Biochemist: A phenylalanine shares a pocket with histidines on our target, a fungal peptidyl-prolyl cis-trans isomerase. The binder is a nanobody, numbered sequentially rather than by an antibody scheme.

Target: MDLPENWVIRHSRTYNKDYYFNTVTKESRWDAPIPPNDVERVRASHLLVKSKDSRRPSSWREEHITRTKEEALEILKEYQHKIESGQETLSALATHFSDCSSAKRGGDLGYFERGQMQKPFEDATFALQVGELSKPVWTDSGVHLILRTA

Starting nanobody: QVQLVESGGGLVQAGGSLRLSCAASGLTAGNAIVAWFRRAPGKEREFVAAIITLIDSTYYADSVKGRFTISRDHAKNTVSLQMNSLRPEDTAVYYCAATDNVIDFFPGDEGDYSYWGQGTRVTVSA

This is the structural model for those sequences.
């Protein structure tokens, strides 16, 4: 069996069972990993502004979000302008103002593959170059700015 | 299909320790949030701890900070809850919960978790 680069088979004494281990990322799996050349991954940070119409209109910042979608978009566009003009970074703004709990990490969501995020978010992120900031992106969660970081 | 199976519950005396495990299948690698919630008799389910499995970022309820540790076992692809210095008020059914929707979550809100296990009972005697 040909494993993707950096993956090896190891044995668990506790379960008397082989598993797959990535020697670089240190990830362990019971199932054979998908070869890296067949699986595209990106890393991104985001800033989320929710509205009253969001699938869950609450966040760590606000128990009952009452702003409209239009108001949420206006807020996000102000952040977009500040980032594009160099006044602020997405990380700094997300830390203070994102309605996602990733605000604790400056909006960082880590790496993900297709199939792991809401489709509009996934499609927007995979269309970005590394270092590129998205236009406003709507999902059922609200409106996002997305920065592809890897 | 995502499935979560808890294990490790049991009876323990106050001051003792237990380790709970959550075996997850069907979750995609990398960017999931796995949490423990608990329900004491006659009470609503409450948040205990959560971990974002790829980056090991952790969150704890104030009532368990310093006593409980959530961690990922990379070799087994399981999430564990090490419970030390147990008290009778920790008696509850403990549930493993998960979501792969990391763009819209609050670790302490059970409504953010799409997948739930059946629960494992922990009883702490005086």

Structural biologist: Structures and binding outcomes alike are computed here, not measured. Initially, the binder's CDR3 loop reaches into the pocket around target F121, CDR2 lies by target K104 and R105, and CDR1 meets target Q116.

Biochemist: What happens to binding with F to S at position 105?

Structural biologist: Predicted binding weakens, so the start remains the working design. In CDR3, F105 rests against target C100 and S101. With serine, the binder cannot be placed reliably, so the cause is uncertain.

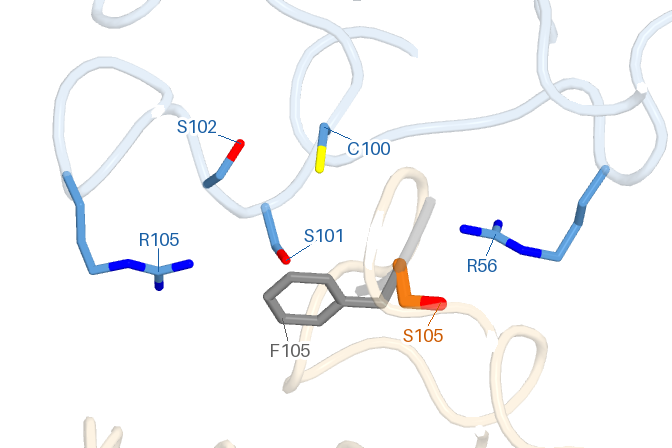
F to S at position 105, old side chain gray and new orange, with target residues including C100 and S101 in blue. In every panel, a dashed line is a polar contact in that particular model; only those that persist from model to model count as bonds in the text.

Biochemist: Does I to D at position 55 give stronger binding than the working design?

Structural biologist: Yes, in the prediction, and it carries forward. Both side chains at this CDR2 position touch target R105, but aspartate adds a salt bridge, probably the source of the gain.

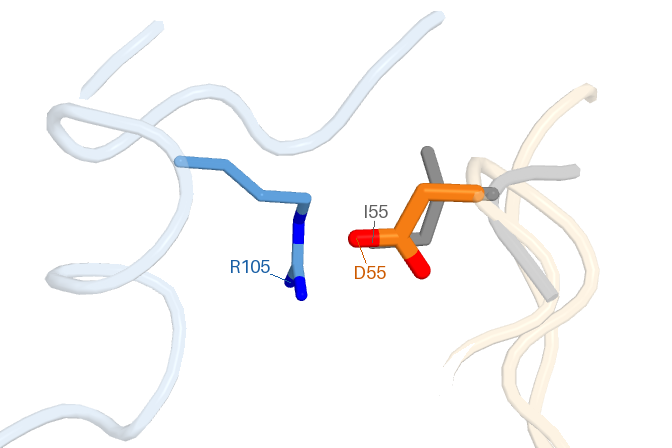
I to D at position 55, beside target R105.

Biochemist: Give me a call on D to G at position 112: keep, cut, or indifferent?

Structural biologist: Cut; modelled binding worsens. D112 in CDR3 forms salt bridges with target R55 and R56. Glycine makes no lasting contact, presumably leaving their positive charge less well compensated.

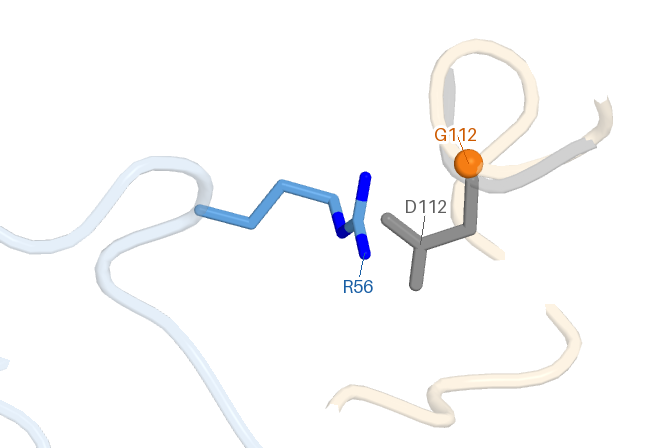
D to G at position 112, with target R56.

Biochemist: How does N to W at position 31 alter recognition of the target?

Structural biologist: Predicted recognition worsens, so asparagine stays. Either CDR1 residue hydrogen-bonds to the backbone of target L109. Tryptophan also leans on target R105, while binder D55 stops packing there, suggesting that the ring crowds a useful pairing.

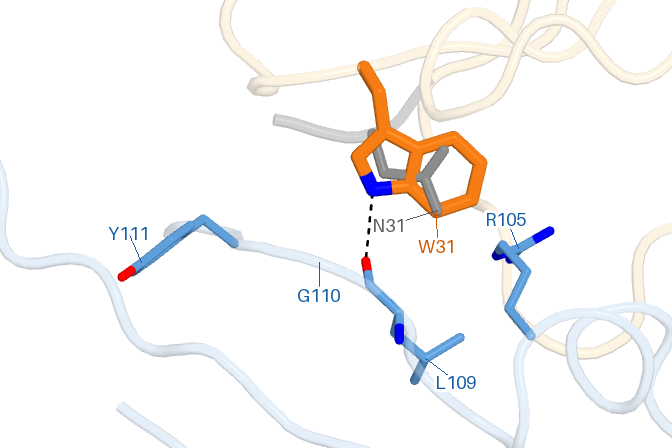
N to W at position 31, with target R105 and L109.

Biochemist: Does G to D at position 30, together with F to Q at position 105, improve binding?

Structural biologist: Yes, as modelled, and both join the working design. In CDR1, G30 only grazes target Y111. D30 lies against target G110 and Y111, hydrogen-bonds to the latter's backbone, and forms salt bridges with target R29 and R41, despite the like charge of target E27 nearby. Binder Q105 merely brushes target R56 and S101, whereas F105 packed against S101. Aspartate looks the likelier contributor, but this step cannot separate them.

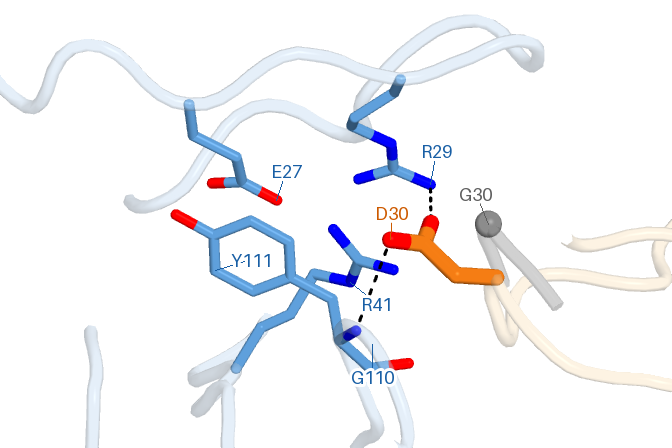
G to D at position 30, with target E27, R29, R41 and Y111.

Biochemist: What happens if we go with I to W at position 103?

Structural biologist: Binding is expected to weaken, so isoleucine stays. It sits in the pocket against target H46, L109, M117 and F121. Tryptophan reaches target Q118, S141 and H144 but loses L109 and F121, suggesting a poorer fit to the hydrophobic lining.

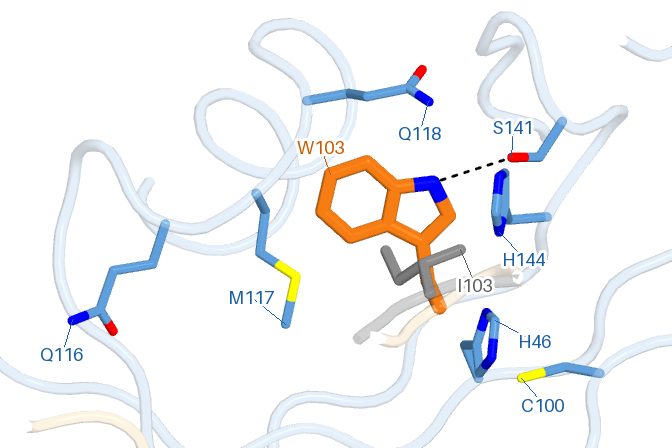
I to W at position 103, with target H46, M117, S141 and H144.

Biochemist: Does T to M at position 28 strengthen binding?

Structural biologist: No, predicted binding weakens, and threonine stays. T28 in CDR1 hydrogen-bonds to target E113 and Q116, and through its backbone to R41. Methionine only skims Q116, and the binder shifts, plausibly because the hydroxyl helped hold the loop.

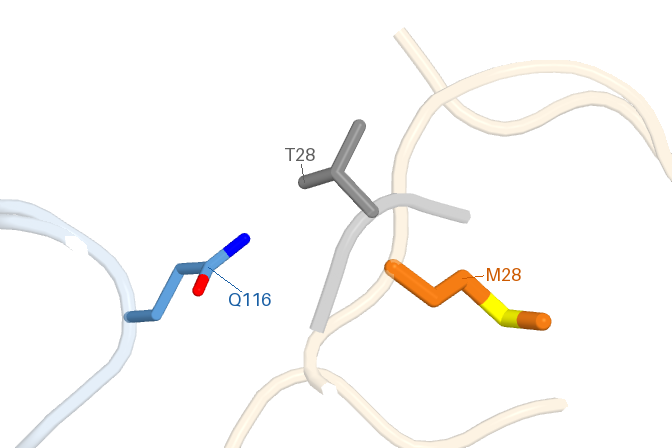
T to M at position 28, with target Q116.

Biochemist: Your call on D to E at position 100?

Structural biologist: Indifferent; computed binding is flat, so aspartate remains. Both CDR3 side chains touch target Q116. The longer glutamate adds a hydrogen bond there, perhaps offset by salt bridges lost elsewhere.

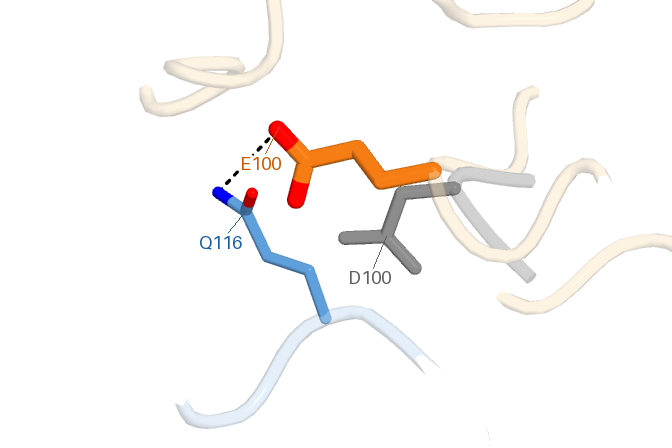
D to E at position 100, beside target Q116.

Biochemist: How does F to Y at position 106 affect recognition?

Structural biologist: Predicted recognition is essentially unchanged, and phenylalanine stays. Either ring in CDR3 lies against target R56, and the added hydroxyl finds no evident partner.

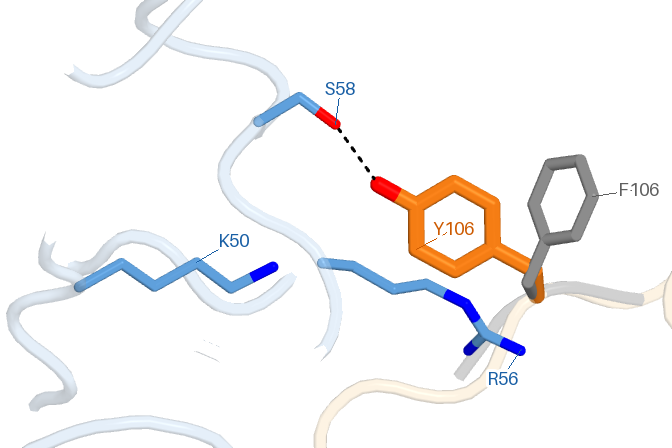
F to Y at position 106, with target K50, R56 and S58.

Biochemist: Does T to D at position 53 improve binding?

Structural biologist: No, it's modelled as roughly neutral and is left out. Threonine in CDR2 scarcely reaches target D31, and aspartate holds no stable contact. Although the binder shifts, this position seems to contribute little.

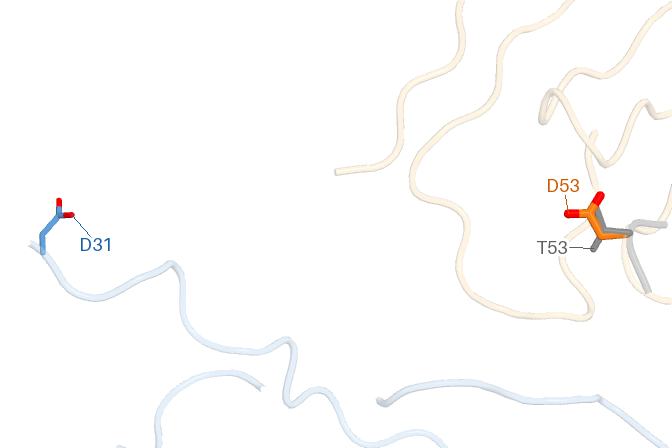
T to D at position 53, with target D31.

Biochemist: What happens with I to E at position 52?

Structural biologist: Predicted binding improves, and glutamate enters the working design. Isoleucine in CDR2 hardly meets target R105, whereas glutamate forms salt bridges with K104 and R105. Charge pairing is the likely reason, though the binder also resettles, bringing its A29 against target F112 and its I103 against target Q118 and H144.

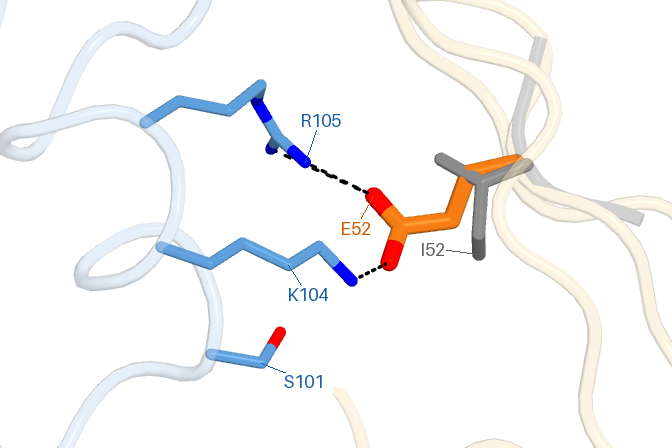
I to E at position 52, with target K104 and R105.

Biochemist: Does D to Y at position 30 bring stronger binding?

Structural biologist: No, computed binding is far weaker, so aspartate stays. Tyrosine spreads across target A32 through P35 but gives up the salt bridge to target R41 and the hydrogen bonds to Y111. The binder moves, and its T28 loses bonds to target R41 and E113. Extra packing apparently cannot replace that polar network.

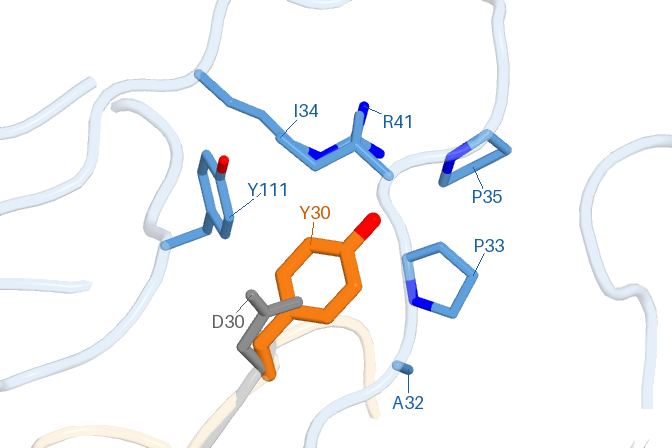
D to Y at position 30, with target A32 through P35, R41 and Y111.

Biochemist: Keep, cut, or indifferent on F to D at position 106?

Structural biologist: Indifferent; predicted binding holds level, and phenylalanine remains. Aspartate touches target R56 as the ring does, without forming a salt bridge. Opposite charges can be neighbours without pairing.

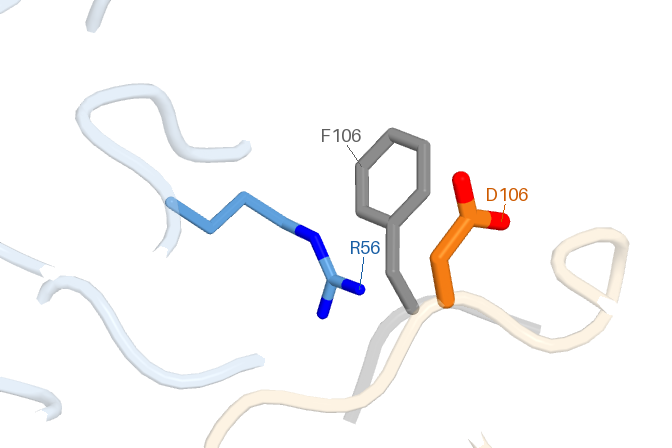
F to D at position 106, beside target R56.

Biochemist: How does I to H at position 103 alter recognition?

Structural biologist: Modelled recognition worsens sharply, so isoleucine is retained. Histidine hydrogen-bonds to target Q118 and touches T139, but loses H46 and L109. Like tryptophan, it may be a poor shape for the pocket, and burying its polar ring could cost more still.

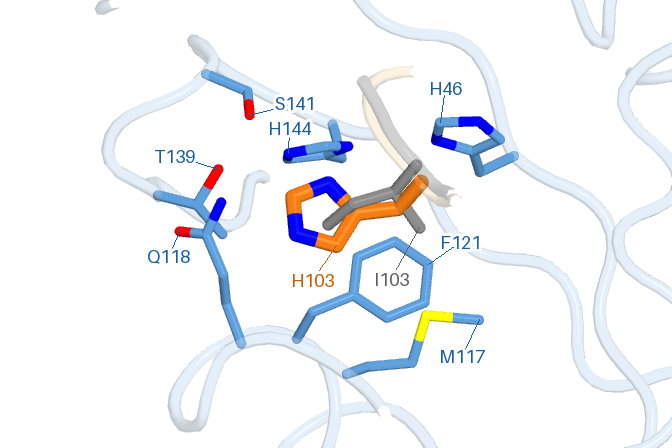
I to H at position 103, with target H46, Q118, F121 and T139.

Biochemist: Does N to Y at position 101 improve binding?

Structural biologist: No, it makes predicted binding worse and is dropped. N101 in CDR3 rests on target M117, while tyrosine only brushes Q116. Binder D100 and I103 also lose some packing, so the larger ring may disturb the loop.

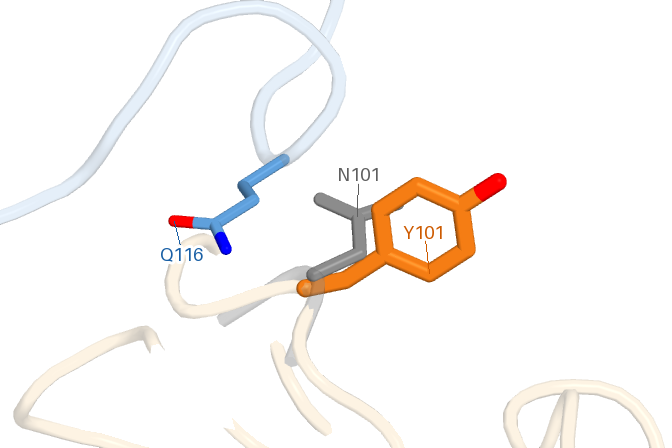
N to Y at position 101, with target Q116.

Biochemist: What happens with S to W at position 57 plus D to Y at position 100?

Structural biologist: Nothing much; expected binding is about the same, and neither is adopted. In CDR2, tryptophan trades serine's hydrogen bond to target K104 for packing. Tyrosine touches target Q116 as aspartate does. Opposing effects could be hidden within the pair.

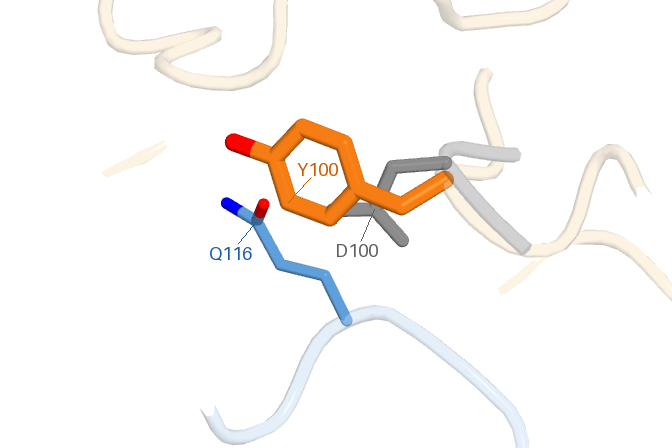
D to Y at position 100, beside target Q116.

Biochemist: Which design comes out best overall?

Structural biologist: The one combining G to D at position 30, I to E at position 52, I to D at position 55 and F to Q at position 105. Its predicted binding is far better than the start's, and its interface is modelled with confidence.

Its sequence: QVQLVESGGGLVQAGGSLRLSCAASGLTADNAIVAWFRRAPGKEREFVAAIETLDDSTYYADSVKGRFTISRDHAKNTVSLQMNSLRPEDTAVYYCAATDNVIDQFPGDEGDYSYWGQGTRVTVSA

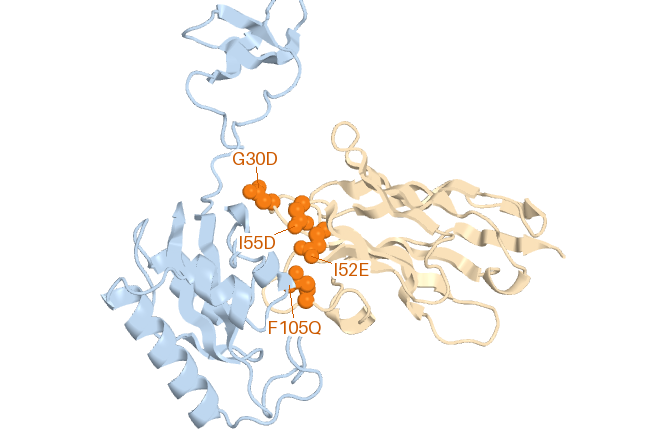
The whole final complex, target pale blue and binder pale orange, with side chains that differ from the start as orange spheres.

Biochemist: So what does this target want from a binder?

Structural biologist: The predictions favor a hydrophobic anchor with well-placed acids around it. Binder position 103 suits a branched aliphatic side chain, isoleucine, against target L109, M117 and F121. Acids are favored where they form salt bridges: binder D30 with target R41, binder E52 and D55 with the target's K104 and R105 patch, and binder D112 with target R55 and R56. Binder D104 and D109 also pair with that last patch, though no step varies them. Small polar residues are preferred at binder positions 28, 31 and 101, while 53, 100 and 106 tolerate the substitutions tried. The predictions argue against rings at 30, 31, 101 or 103, methionine at 28, serine at 105, and removing the acid at 112.